# A nanobody against the strand face of ribosomal protein uS17

The nanobody in this study covers a surface of small ribosomal subunit protein uS17 made mostly of β-strands, with a loop near the amino terminus at one side. The surface mixes aromatic and aliphatic patches with charged side chains and exposed backbone. No affinity has been measured here: all structures and binding outcomes are predictions.

Target sequence: MSVRDIGIDVTKPAGTCSDAKCPFHGTLPVRGRVFKGEVISSLAAKSATVRWEFAQFVTKYERYARRNTKVVAYSPSCIGAKKGDIVRVAECRPLSKTKRFVVIEKVTAGEKK

Starting nanobody sequence: QVQLQESGGGLVQPGGSLRLSCAASGDDIRLNNVGWYRQAPGHQRELVAVKMSYGKAYYTESVKGRFTISRDNARKMVYLQMNSLKPEDTAVYYCNADIIIYGYDDYDVDEYWGQGTQVTVSS

Backbone model:
């Protein structure tokens, strides 16, 4: 089966996989918000924890403070996201209680530290 | 309502420079992660540069040392300084940003794309 069109402009993954939850090689629909984040953990099979930072206005101090949010994303093996990589993630149907995102593109490989 | 508009593209000789600008417009918005992609005819869109909200910038290998991404949060602008341009840099360049939209007591985030600006490097 060829790479599915997921309805979002992406660089198609070079690798292949047979996972039914893969949006490119399986049937997982992708719909909703998309944003970029940094992979901070990829130890669990087919999962990546992705960190997203933003500024939030803090009324008490009348200025912005940094906050971060971590999302658990399904990580298709055909994309191969690893710790330190910058990825695009997209909303999908709940895959577990906390897993509502899927990695759709590796934006850049992270630098080792 | 949220829009990104690029400007600054054009025709330039090899070795020349261009500065691309991208203006974000919309009510109650703030830029988060910002980036530039490009697409040459017959090719997939590719990353040029991304600057994460925490300040770190990443560049595709072919532009390292020649291109610099920068931003002005107050004016909601994203820039790409392109120096030492080569014919292989010829492409449509797209501004990309994750934009935060602030509501009454909540917020939302999504990615947005500009319409693109043509850069042509030819003698």
């Amino acid at each position: 089966m060829s790479v599915r069109d997921i309805g979002i402009d992406v660089t198609k993954p070079a690798g292949t996989c047979s996972d039914a939850k893969c949006p490119f090689h399986g049937t997982l629909p992708v719909r909703g918000r998309v944003f970029k984040g940094e992979v901070i953990s990829s130890l669990a099979a087919k999962s990546a924890t992705v960190r997203w930072e933003f500024a939030q206005f803090v009324t008490k101090y009348e200025r912005y403070a940094r906050r971060n949010t971590k999302v658990v994303a399904y990580s298709p093996s055909c994309i191969g996201a690893k710790k330190g990589d910058i990825v695009r993630v997209a909303e999908c149907r709940p895959l577990s209680k906390t897993k509502r995102f899927v990695v759709i593109e590796k934006v850049t490989a992270g630098e080792k530290k | 309502q949220v829009q990104l508009q690029e400007s600054g593209g054009g025709l330039v000789q090899p070795g020349g420079s261009l500065r691309l600008s991208c203006a974000a417009s919309g009510d109650d918005i703030r830029l988060n992660n910002v980036g530039w992609y490009r697409q040459a005819p017959g090719h997939q869109r590719e990353l040029v540069a991304v600057k994460m909200s925490y300040g770190k910038a990443y560049y595709t290998e072919s532009v390292k040392g020649r291109f610099t991404i920068s931003r002005d949060n107050a004016r909601k602008m994203v820039y790409l300084q392109m120096n030492s341009l080569k014919p292989e840099d010829t492409a449509v360049y797209y501004c990309n940003a994750d934009i935060i939209i602030y509501g009454y007591d909540d917020y939302d985030v999504d990615e947005y794309w500009g319409q693109g600006t043509q850069v042509t490097v030819s003698s």

Residues are numbered sequentially along each chain, without an antibody numbering scheme. Each variant is made from the baseline, the best design so far, and compared with it.

At the start, the binder's CDR3 lies along target residues R33 to K36 and over the aromatic pair W52 and F54. CDR1 spans the target from K36 to Y64, CDR2 reaches G37, E53, I86 and T108, and framework residues meet the loop from D9 to K12.

## 1. Y58Q, Y104D and D106F

The variant combining Y58Q, Y104D and D106F is predicted to bind more tightly. In CDR2, Y58 rests against target I86 and T108. The slimmer glutamine gives up I86 but adds a hydrogen bond to T108, a suitable partner for its amide. Neither CDR3 position, 104 or 106, has a persistent contact before or after.

Elsewhere, binder Y37 gains a hydrogen bond to target E105, while Y54 and K56 lose their links to target E38 and E111. No single mutation can take the credit, and all three enter the baseline.

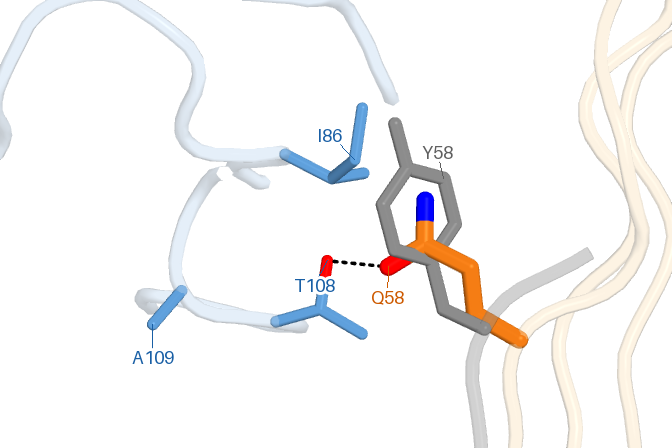
Y58Q beside target I86, T108 and A109, with the old side chain in gray, the new one in orange and target residues in blue. In every panel, a dashed line is a polar contact in that particular model; the text goes by what most predictions agree on, which may be fewer bonds.

## 2. R30L, Y107H and V109R

With R30L, Y107H and V109R, the design is predicted to bind much more weakly. In CDR1, R30 lies against target Y64 and hydrogen-bonds to it, whereas the shorter leucine only grazes A55. In CDR3, H107 trades the tyrosine's contact with target F54 for a backbone hydrogen bond to R33. R109 still touches target F35 and W52, but brings a charge to a site that held valine.

Binder N32 and I100 also lose their packing against W52. Poorer coverage of the target's aromatic residues is a plausible cause, and the baseline stands.

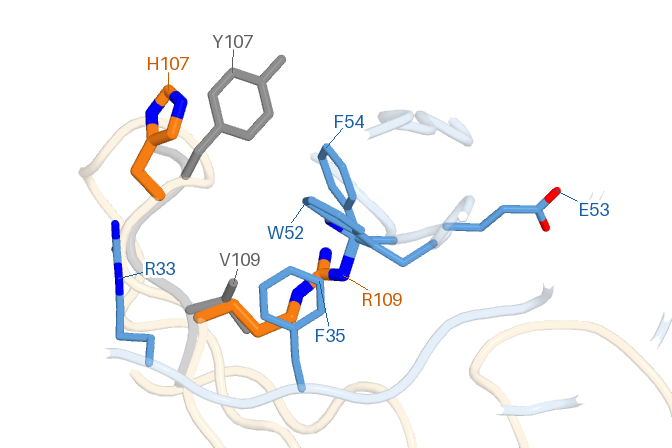
V109R and Y107H with target R33, F35, W52, E53 and F54.

## 3. N32S, N96L and D108G

Together, N32S, N96L and D108G are expected to hurt badly. The variant has no reliable docked structure, so only the original contacts can guide an explanation. N32 in CDR1 sits against target W52 and hydrogen-bonds to both W52 and the E53 backbone. In CDR3, N96 hydrogen-bonds to target K36 and D108 forms a salt bridge with R33. Serine has less reach, leucine has no polar group and glycine has no side chain, so any of these losses could matter. None is kept.

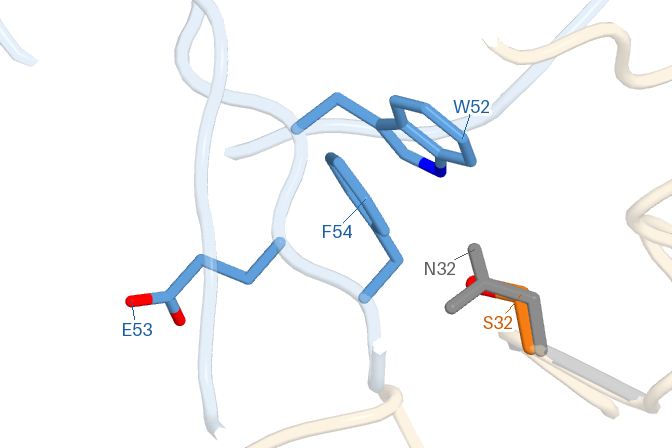
N32S near target W52, E53 and F54, with the variant laid onto the baseline's pose.

## 4. N32S, N33G and S53A

The combination of N32S, N33G and S53A is far inferior by the score and is discarded. Its position on the target becomes uncertain. Besides shortening N32, it removes the side chain of N33, a CDR1 residue that hydrogen-bonds to the backbone of target K36. S53 in CDR2 only brushes target E53, F54 and A55, which makes the two asparagines the likelier source of the loss.

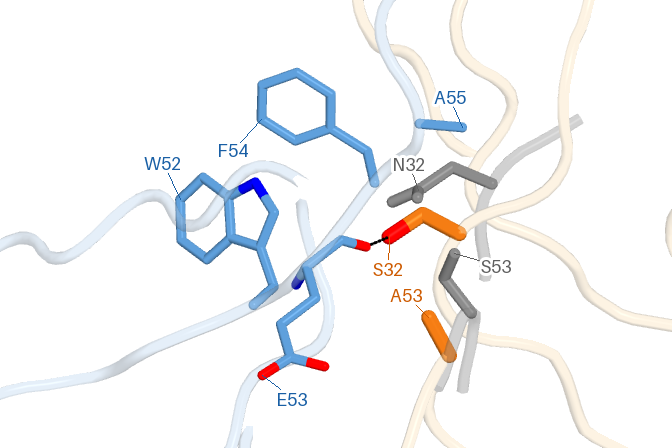
N32S and S53A beside target W52, E53, F54 and A55.

## 5. M52F and Y54P

The CDR2 pair M52F and Y54P is predicted to bind far worse, and no convincing complex emerges. Flexible M52 fits against target K36, G37 and I86, where a rigid phenyl ring may be hard to accommodate. Y54 spreads across target E53, F54 and R66; proline would cover less of that surface and constrain the loop. The baseline keeps both original residues.

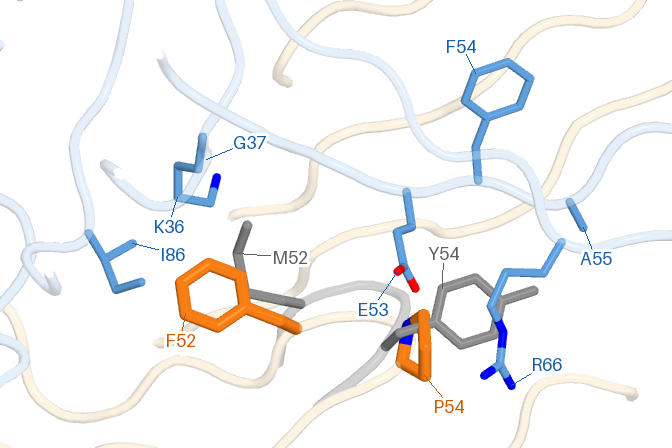
M52F and Y54P among target K36, G37, E53, F54, A55, R66 and I86.

## 6. R30F, N33D and Y107E

Introducing R30F, N33D and Y107E gives a design predicted to bind much more weakly, with no dependable pose. Phenylalanine cannot reproduce the side-chain hydrogen bonding of R30 at target Y64. Aspartate resembles N33 in shape but lacks its hydrogen-bond donor, which may matter opposite the K36 backbone. Glutamate replaces the ring that leans on target F54 with a charge. These possible costs cannot be separated, and the variant is dropped.

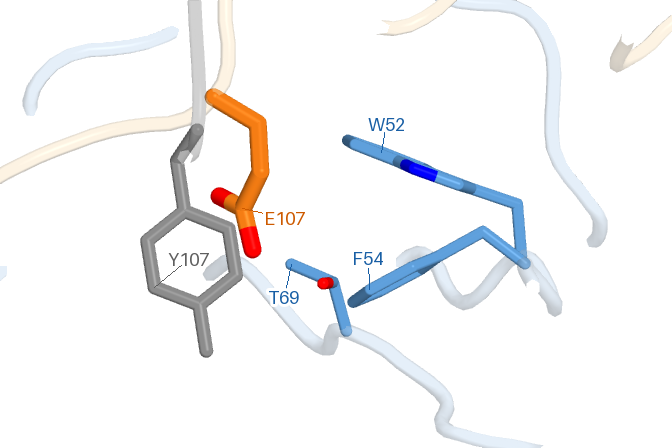
Y107E near target W52, F54 and T69.

## 7. N32A and N33W

N32A with N33W is expected to hurt severely, so the baseline is unchanged. The binder again cannot be placed with confidence. Alanine has no polar group to offer target W52 or the E53 backbone, and tryptophan puts a bulky ring where a small amide meets the K36 backbone. With both mutations in CDR1, this variant points more directly to the asparagine pair, without distinguishing between them.

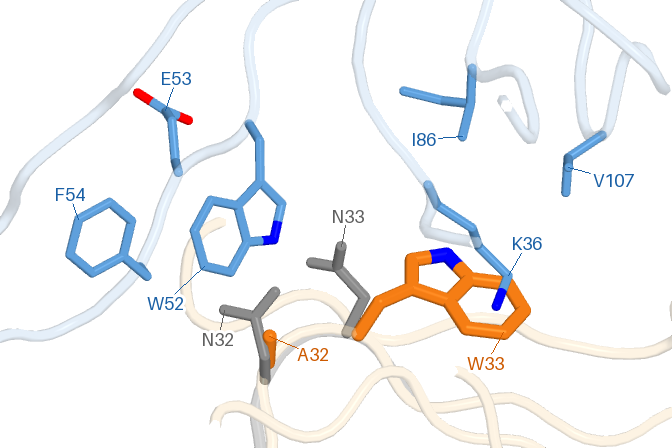
N33W and N32A, laid onto the baseline's pose, with target K36, W52, E53, F54, I86 and V107.

## 8. E111W

The single mutation E111W is predicted to bind far worse and is rejected. Binder E111, near the end of CDR3, pairs backbone to backbone with target V34, lies against that valine and forms a salt bridge with R88. Tryptophan could in principle keep the backbone bond, yet no trustworthy pose remains. The side chain therefore seems important, through its charge, its fit or both.

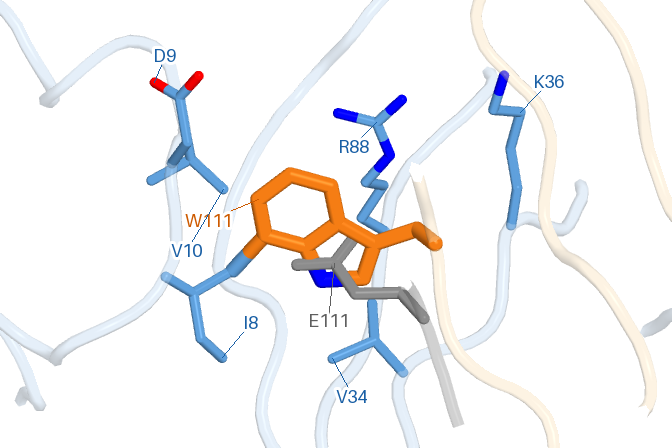
E111W with target I8, D9, V10, V34, K36 and R88.

## 9. Y54D and Q58Y

The variant carrying Y54D and the reversion Q58Y is inferior by the score. Aspartate gives up the tyrosine's contacts with target E53, F54 and R66 and sits near E38, where like charges probably repel. The restored Y58 regains target I86 but loses the hydrogen bond to T108. Binder S53 gains a hydrogen bond to the E53 backbone, while R30 loses its bond to Y64. Either mutation could be responsible, and neither is retained.

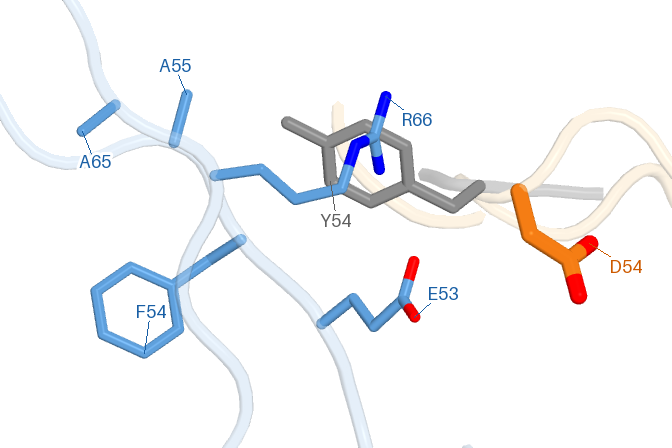
Y54D beside target E53, F54, A55, A65 and R66.

## 10. S53L and D110Y

S53L and D110Y together are predicted to bind better. In CDR2, leucine settles against target F54, which serine hardly reaches, giving the ring a nonpolar partner. In CDR3, D110 touches target R33 and hydrogen-bonds to the V34 backbone, whereas Y110 only skims V34. The contacts make leucine the more evident contributor, though it is not tested alone. Both mutations join the baseline.

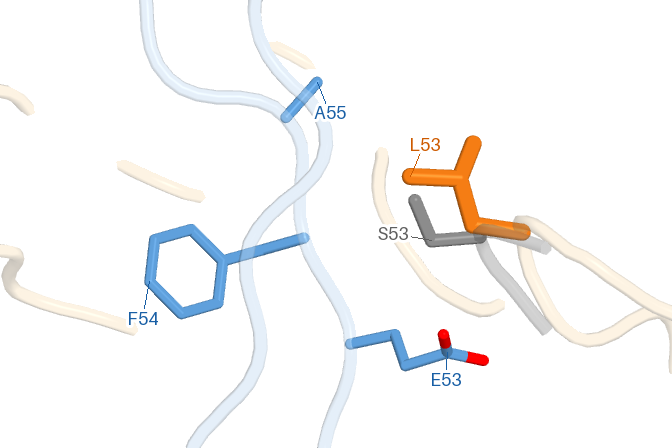
S53L next to target E53, F54 and A55.

## 11. Y102K

On its own, Y102K is expected to help, and it is carried forward. In CDR3, Y102 makes only glancing contact with target Y64, and lysine has no lasting partner, so direct contacts do not explain the gain.

The surroundings do shift. Binder R30 gains a hydrogen bond to the target A55 backbone, D104 comes against Q56, and the F106 backbone bonds to R33. Meanwhile, binder Y107 leaves F54 and V109 leaves F35. The benefit may come from a rearrangement of CDR3.

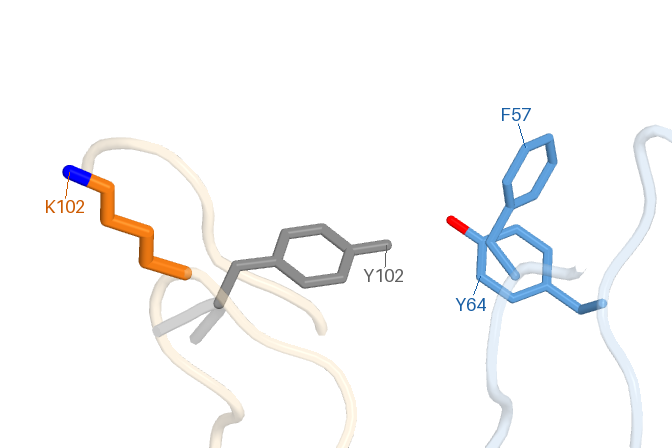
Y102K with target F57 and Y64.

## 12. V50K, N96D and Y107W

With V50K, N96D and Y107W, the nanobody is predicted to bind much more weakly and has no well-defined placement. V50 in CDR2 nestles against target K36 and V107, so lysine there would bring a positive charge beside another. Aspartate at 96 could in principle pair with K36, but the combination fails regardless. Y107 now scarcely touches target R33, leaving the effect of tryptophan unclear. The baseline stays.

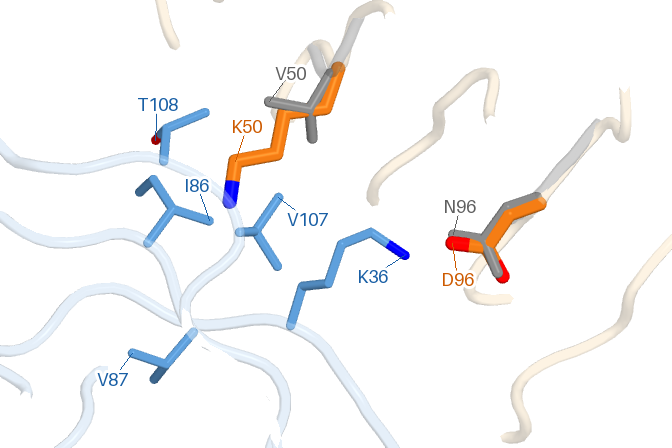
V50K and N96D, laid onto the baseline's pose, near target K36, I86, V87, V107 and T108.

## 13. D104V

D104V is about level with the baseline by the score and is not adopted. Valine loses the aspartate's contact with target Q56, and nearby binder F106 loses both its packing and its backbone hydrogen bond with R33. These contacts appear dispensable, suggesting some tolerance in this part of CDR3.

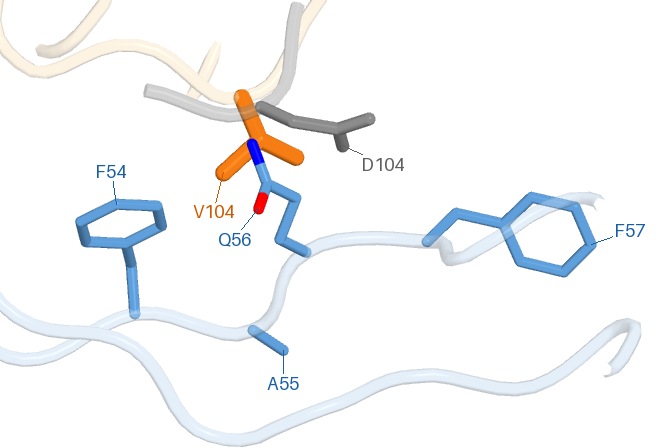
D104V near target F54, A55, Q56 and F57.

## 14. E111I

E111I is predicted to bind far worse, yields no credible complex and is set aside. Isoleucine might seem a good neighbour for target V34, but it cannot form a salt bridge with R88. Since it fails like the much larger tryptophan, excess bulk alone is an unlikely explanation. The loss of the carboxylate fits both results.

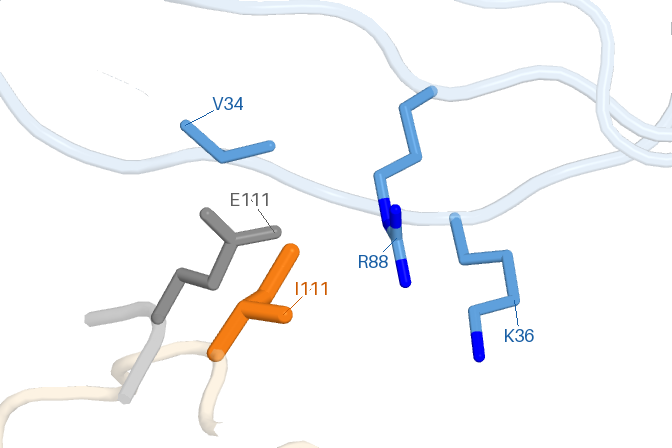
E111I beside target V34, K36 and R88.

## 15. N33Q, D98T and D105F

The set N33Q, D98T and D105F is far inferior by the score, and its docking is unresolved. D98 in CDR3 lies against target F35 and K36, hydrogen-bonds to the K36 backbone and pairs with that lysine's charge. Threonine cannot supply the salt bridge. Glutamine keeps the amide of N33 but extends it, possibly spoiling the fit, while D105 has only a marginal contact with target W52. Disruption around K36 is the likeliest explanation, and none of the three is kept.

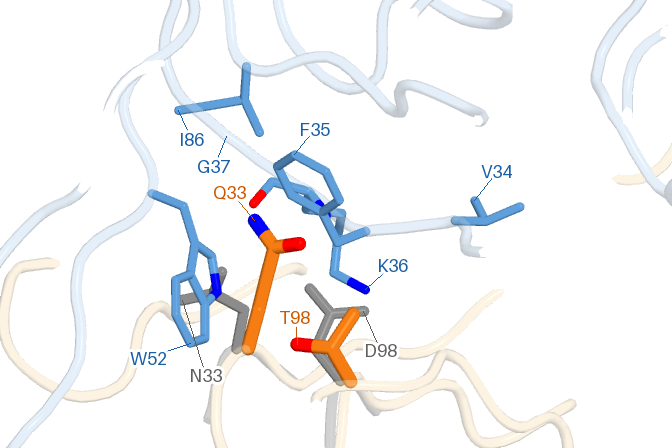
D98T and N33Q, laid onto the baseline's pose, with target V34, F35, K36, G37, W52 and I86.

## 16. N33R and I100L

N33R paired with I100L is expected to hurt greatly and is not retained. No pose can be trusted. Arginine puts a long, positive side chain at the position that bonds to target K36. Leucine preserves the hydrophobicity of CDR3 residue I100 but changes its branching against target W52. The arginine looks more disruptive, although the leucine cannot be cleared.

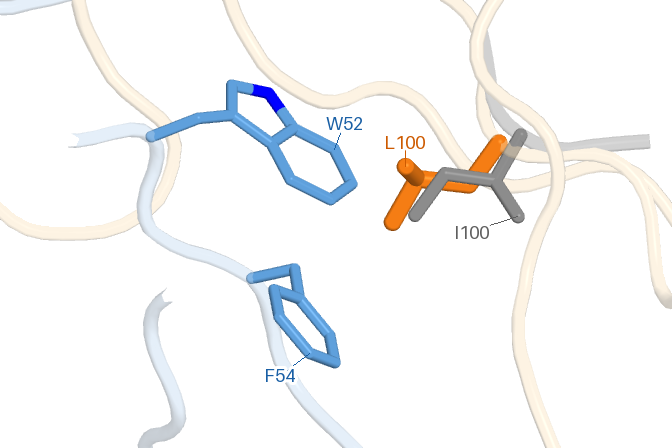
I100L by target W52 and F54, with the variant laid onto the baseline's pose.

## What the target asks of a binder

The best design is variant 11, which carries S53L, Y58Q, Y102K, Y104D, D106F and D110Y. It is predicted to bind far better than the start, with a confidently modelled interface.

Final nanobody sequence: QVQLQESGGGLVQPGGSLRLSCAASGDDIRLNNVGWYRQAPGHQRELVAVKMLYGKAQYTESVKGRFTISRDNARKMVYLQMNSLKPEDTAVYYCNADIIIKGDDFYDVYEYWGQGTQVTVSS

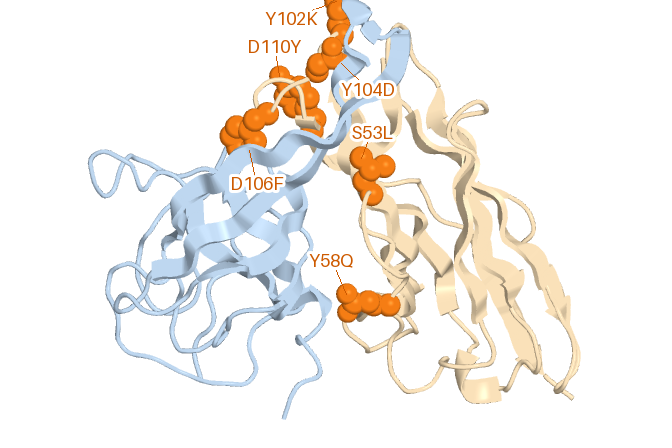
The whole final complex, with the target in pale blue, the binder in pale orange and side chains that differ from the start as orange spheres.

The predictions favor a conserved polar core along the target strand from V34 to K36. The best single-mutation evidence supports glutamate at binder position 111, opposite target R88. Binder N33, N96 and D98 surround target K36 with amides and a carboxylate, while N32 bonds to W52 and the E53 backbone. Every variant that alters these four residues fares far worse, though always with more than one mutation present.

Around this core, the models favor nonpolar cover. Binder I100 and V109 meet target W52, L53 and Y54 meet F54, and V50 and M52 fill the area by K36, I86 and V107. F106, without a stable contact when introduced, ends up against target R33, F35, W52, T69, V71 and F101. At the margins, binder R30 reaches target Y64, Q58 bonds to T108, and framework R45 pairs with D9.

The predictions argue against replacing E111 with a hydrophobic residue and, less directly, against altering the CDR1 asparagines, adding positive charge near target K36 or placing an acid near E38. The most promising room for change lies at lightly engaged binder positions such as 53, 102 and 104.